The target is the Cupin 2 conserved barrel domain-containing protein of Amphimedon queenslandica.

Target sequence: MASNLEVGEKIESFFTITRIYSSQDGESHFGTVKIKMKGKGDIGSISDIIPSTGLMFRETPSSYNYSWHTAPRRQFIVNLDASVQVTVSSGEKRILKEGEVFFVEDTTGKGHFSESVDGKVRRSVFLPVPDDYKLPTDC

Starting nanobody, numbered sequentially along the chain: QVQLVESGGGLVQAGDSLRLSCAASGRTDSIYYMGWFRQAPGKERERVASINLRDGYTDYADSVKGRFTISRDNAKRTLYLQMNTLKPEDTAVYYCAAPDTNYEGYWGQGTQVTVSS

All structures and outcomes here come from computed predictions, not from measurements of binding.

## Round 1: two leucines

What happens when the binder's CDR2 changes from N to L at position 52 and Y to L at position 57?

Result: Predicted affinity decreases sharply, so the starting design remains the parent. N52 hydrogen-bonds to the target backbone at T107 and G109, and Y57 does so at D25. Leucine side chains cannot form these bonds, a plausible cause, although the variant cannot be placed reliably.

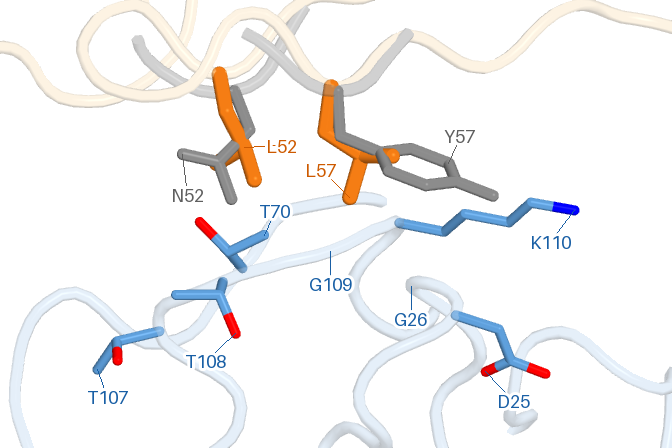
Leucines 52 and 57 overlaid on the parent's pose near target D25 and T107, with old side chains gray, new ones orange and target residues blue. Here and below, any dashes link polar atoms that lie close in one sampled model; the description keeps to bonds found in a majority of the models.

## Round 2: smaller polar residues

How does the binder fare with D to S at position 55 and Y to H at position 57?

Result: It scores far below the parent and is dropped. D55 bonds to the backbone of target G109, while Y57 lies across target D25, G26, G109 and K110. Smaller residues may not span these loops, but the variant's placement is too uncertain to tell.

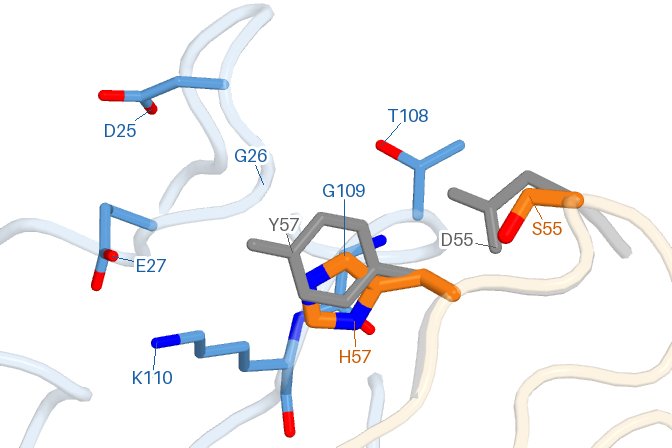
S55 and H57 overlaid on the parent's pose, near target D25 and G109.

## Round 3: positions 57 and 105

What about Y to W at position 57 with G to A at position 105?

Result: Predicted affinity increases, and this variant becomes the parent. W57 still covers target D25, G26 and G109, though without tyrosine's hydrogen bond, and binder N52 gains contact with target T70. A105 has no consistent partner. The broader ring or a stiffer CDR3 could be responsible.

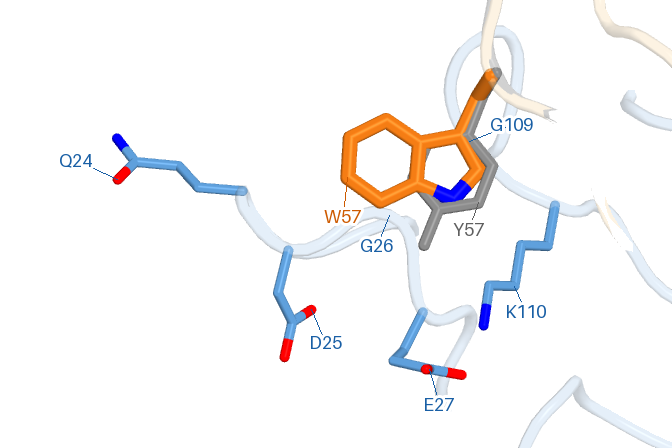
Y to W at position 57, beside target D25, G26 and G109.

## Round 4: positions 57 and 99

What follows from W to Y at position 57 and P to L at position 99?

Result: The pair is predicted to impair binding and is not kept. L99 rests against target Y66 and H69, where proline only grazes H69. However, binder D59 loses its salt bridge to target K110, and binder N52 trades a bond to target G109 for one to T70. The CDR2 losses may outweigh the added packing.

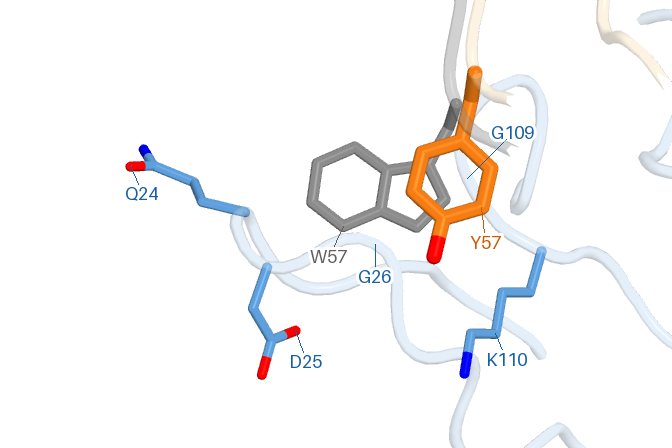
W to Y at position 57, near target G26, G109 and K110.

## Round 5: positions 33 and 99

And if P to L at position 99 comes with Y to H at position 33?

Result: This variant scores above the parent and replaces it. Y33 bonds to the backbone of target W68, whereas H33 bonds to target Y66 through both backbone and side chain. Binder L99 and A97 also meet Y66, suggesting that the mutations together fit the binder more closely around this ring.

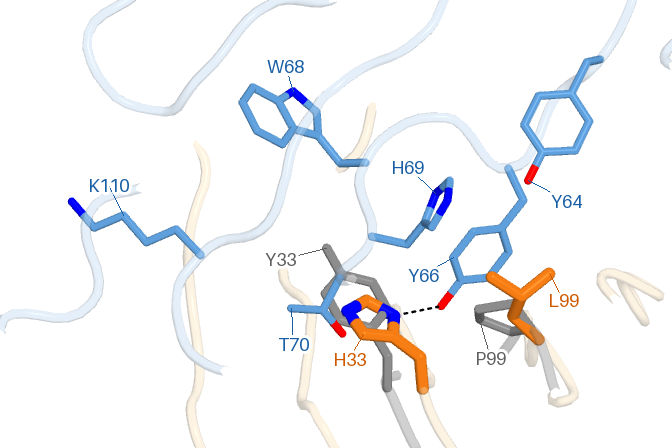
The new H33 and L99, with target Y66, W68 and H69.

## Round 6: larger CDR3 residues

What is the effect of A to M at position 97 and A to I at position 105?

Result: Predicted binding is much weaker, so both alanines stay. Each touches target Y66 in the parent. I105 keeps that contact and reaches target Y64, but M97 has no lasting partner, and binder H33 loses its bonds and packing with Y66. The extra bulk probably crowds this site.

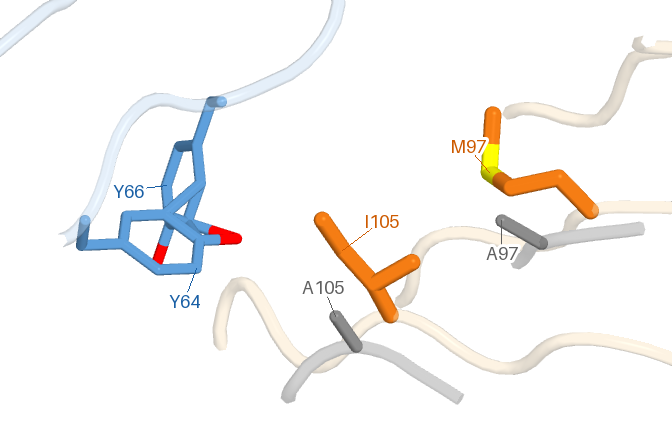
M97 and I105 replacing alanines, near target Y64 and Y66.

## Round 7: positions 59 and 103

How do D to Y at position 59 and Y to L at position 103 compare with the parent?

Result: They score below it and are discarded. Y59 loses aspartate's contact with the positively charged target K110. L103 still touches target R58, P72 and F126 and adds backbone hydrogen bonds, but lacks the hydroxyl that links tyrosine to target Q75. Either loss could matter.

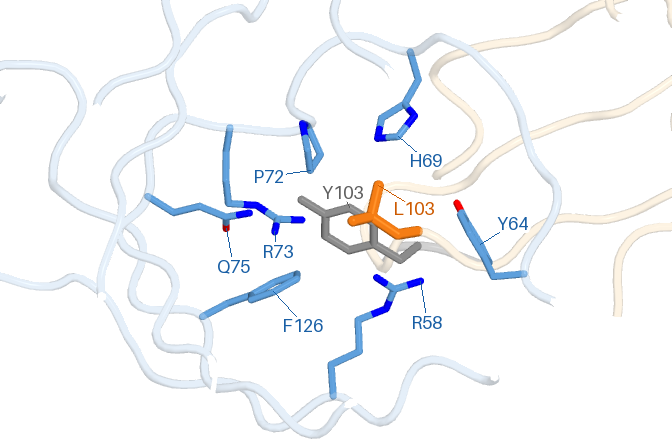
Y to L at position 103, among target R58, P72, Q75 and F126.

## Round 8: ring size and branching

What do H to W at position 33 and L to I at position 99 do?

Result: Predicted affinity decreases greatly, and the parent stands. W33 bonds to the backbone of target W68 instead of engaging Y66, and I99 retains only target H69. Binder A97 also leaves Y66, so the loss of contacts around that ring is a likely explanation.

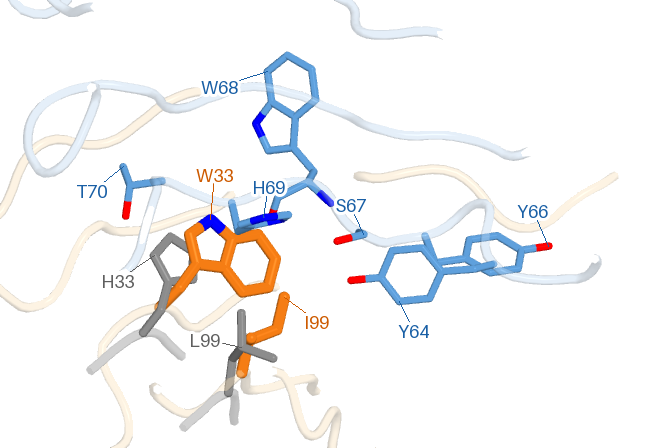
The substitutions W33 and I99, beside target Y66, W68 and H69.

## Round 9: positions 54 and 57

What comes of R to N at position 54 with W to Y at position 57?

Result: The pair is predicted to improve binding and is carried forward. N54 gives up arginine's bond to the backbone of target P72 and only brushes the surface, while Y57 covers target G26, G109 and K110. Elsewhere, binder Y32 gains a bond to target H69, and binder H33 and N52 settle against target T70. The shorter side chains may let their neighbours sit closer, though neither mutation is tested alone.

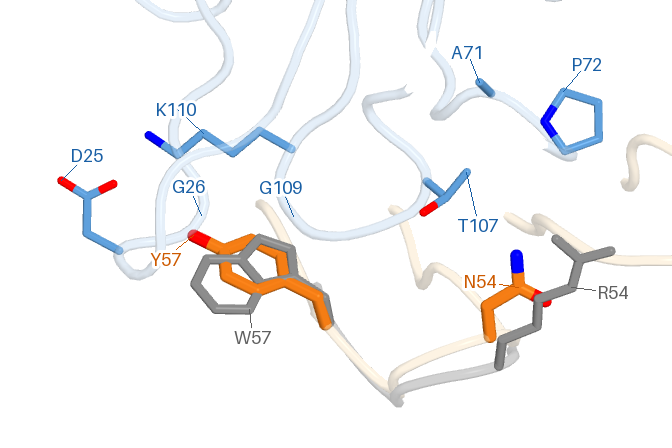
The new N54 and Y57, with target P72, G26 and G109.

## Round 10: two glutamates

What if the binder takes Y to E at both positions 57 and 103?

Result: Predicted affinity decreases, so the tyrosines remain. E57 bonds to the backbone of target G109 but loses G26 and K110. E103 gains a backbone bond to target R58 but loses packing with R58 and H69, and the Q75 bond. Negative charge apparently cannot replace the rings, even near basic target residues.

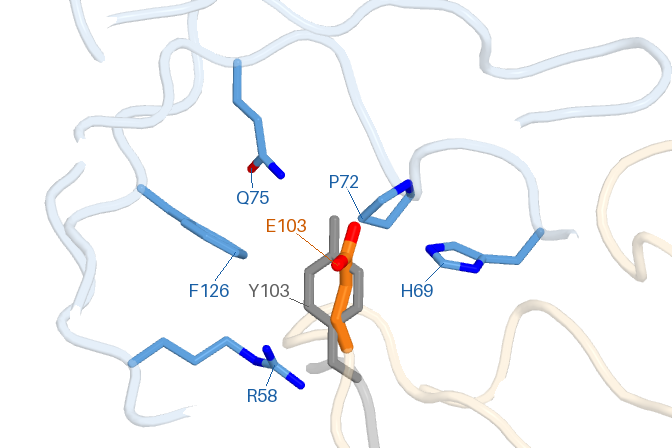
Y to E at position 103, near target R58, H69 and Q75.

## Round 11: positions 55 and 105

How does the design respond to D to R at position 55 and A to P at position 105?

Result: It falls far below the parent and is set aside. R55 keeps contact with target T108 but loses aspartate's bond to G109. P105 touches target Y64 rather than Y66, and binder Y103 loses its bond to target Q75. Both the charge reversal and proline's constrained backbone could contribute.

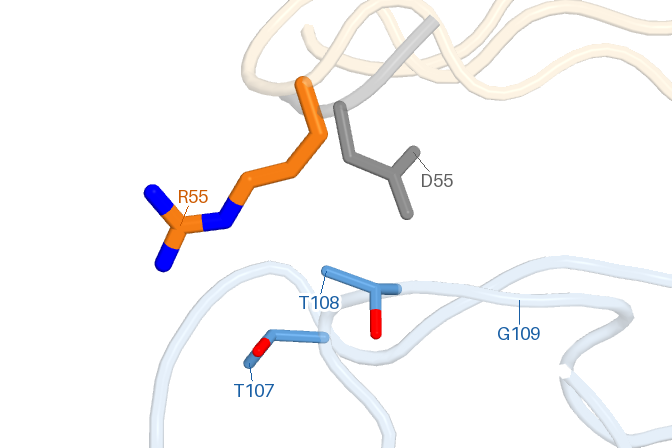
D to R at position 55, beside target T107, T108 and G109.

## Round 12: positions 35 and 59

Where do G to E at position 35 and D to Y at position 59 lead?

Result: They are predicted to impair binding severely, and neither is kept. G35 lightly touches target Y66, while E35 bonds to target S67, and neighbouring binder M34 loses its backbone bond to Y66. Y59 again forfeits target K110. There may be little room for a side chain at position 35.

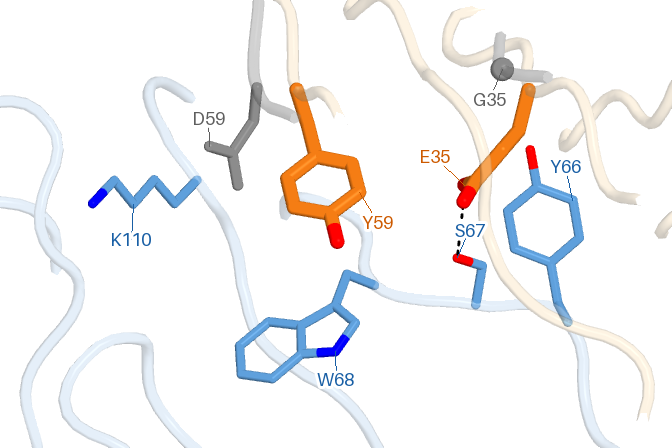
The substitutions E35 and Y59, with target Y66, S67 and K110.

## Round 13: aromatic residues in CDR3

What changes with L to F at position 99 and Y to W at position 103?

Result: Predicted affinity decreases steeply, leaving the parent in place. L99 fits against target Y66 and H69, and Y103 against target R58, H69, P72 and F126. Larger residues may overfill these spaces, but there is no dependable model of their contacts.

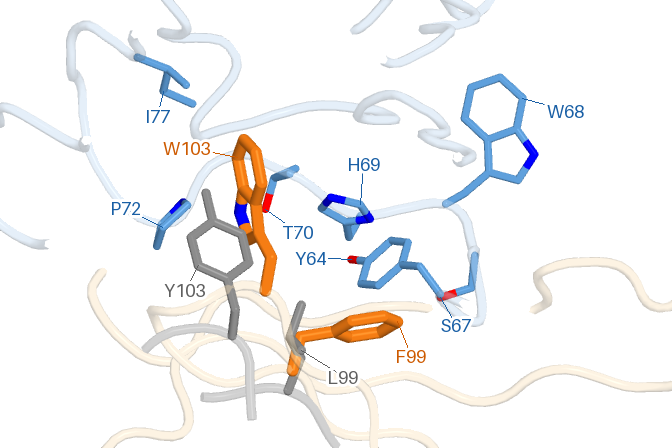
The new F99 and W103, with target W68, H69 and P72.

## Round 14: different rings

What is the outcome of Y to F at position 57 and Y to H at position 103?

Result: The variant scores below the parent and goes no further. F57 preserves tyrosine's packing. H103 adds a backbone bond to target R58 but loses the H69 contact and Q75 bond, making position 103 the likelier cause.

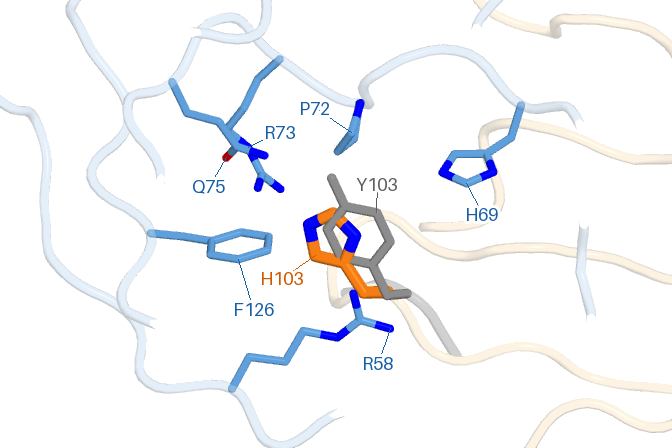
Y to H at position 103, among target R58, H69, Q75 and F126.

## Round 15: positions 55 and 57

How about D to Q at position 55 alongside Y to F at position 57?

Result: Binding is predicted to weaken, and the parent is retained. F57 again keeps the same partners, while Q55 touches target T108 without bonding to the G109 backbone. Arginine loses that bond too, suggesting that aspartate's length and charge suit this loop.

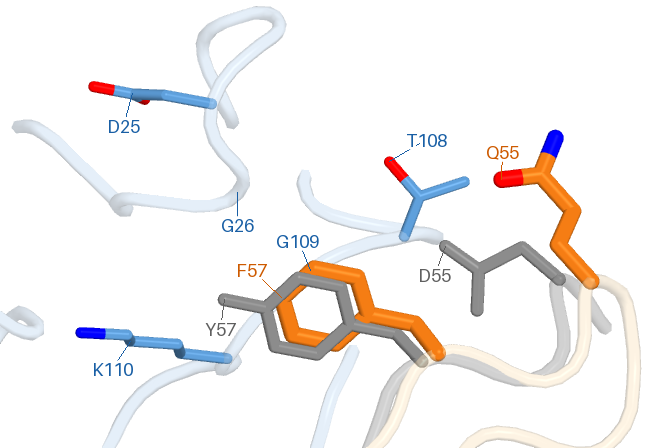
The substitutions Q55 and F57, near target G26, T108 and G109.

## Round 16: opposite charges

What happens with Y to D at position 57 and L to K at position 99?

Result: This pair scores far below the parent and is rejected. Aspartate removes the ring covering target G26, G109 and K110, and lysine brings a charge where leucine meets target Y66 and H69. Lost hydrophobic packing is a possible reason, as no reliable bound arrangement emerges.

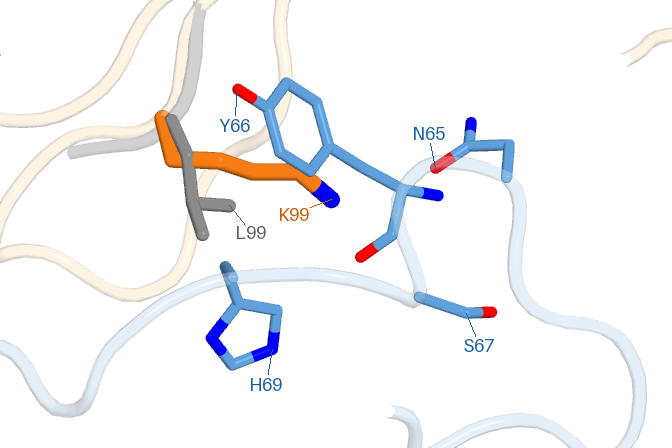
L to K at position 99, overlaid on the parent's pose near target Y66 and H69.

## The final design

The best design comes from round 9 and scores far above the start. It carries Y to H at position 33, R to N at position 54, P to L at position 99 and G to A at position 105, with position 57 back at tyrosine.

Final sequence: QVQLVESGGGLVQAGDSLRLSCAASGRTDSIYHMGWFRQAPGKERERVASINLNDGYTDYADSVKGRFTISRDNAKRTLYLQMNTLKPEDTAVYYCAALDTNYEAYWGQGTQVTVSS

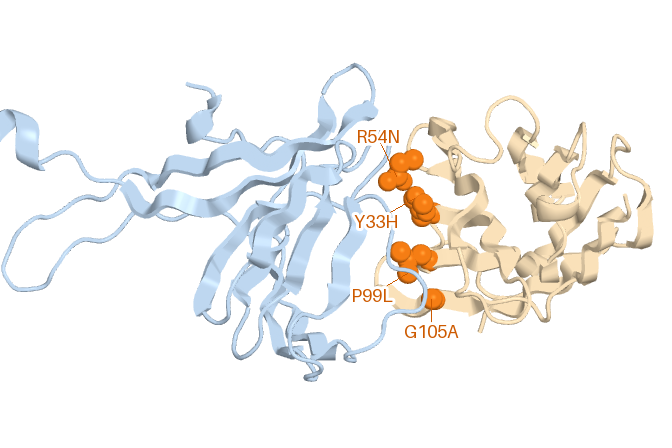
The final complex, with the target pale blue, the binder pale orange and side chains that differ from the start as orange spheres.

## What does this target want from a binder?

The predictions favor a close fit around target Y66, with hydrogen bonds from binder H33 and the M34 backbone, and hydrophobic packing from L99 and framework F37 and W107. They favor small residues nearby: glycine at 35 and alanine at 97 and 105.

At binder position 103, tyrosine is preferred, combining a ring against target R58, H69, P72 and F126 with a hydrogen bond to Q75. Binder Y32 and N52 supply polar contacts around target H69 and T70. Along the target's T107 to K110 loop, the predictions favor a short acidic residue at 55, tyrosine or tryptophan at 57, and aspartate at 59.

They disfavor added bulk around target Y66, charges in place of binder Y57, L99 or Y103, and losing CDR2's bond from D55 to the target backbone. Because every round changes two residues, these preferences are inferences, and context matters: L99 and the return to Y57 each appear in both a higher-scoring and a lower-scoring pair.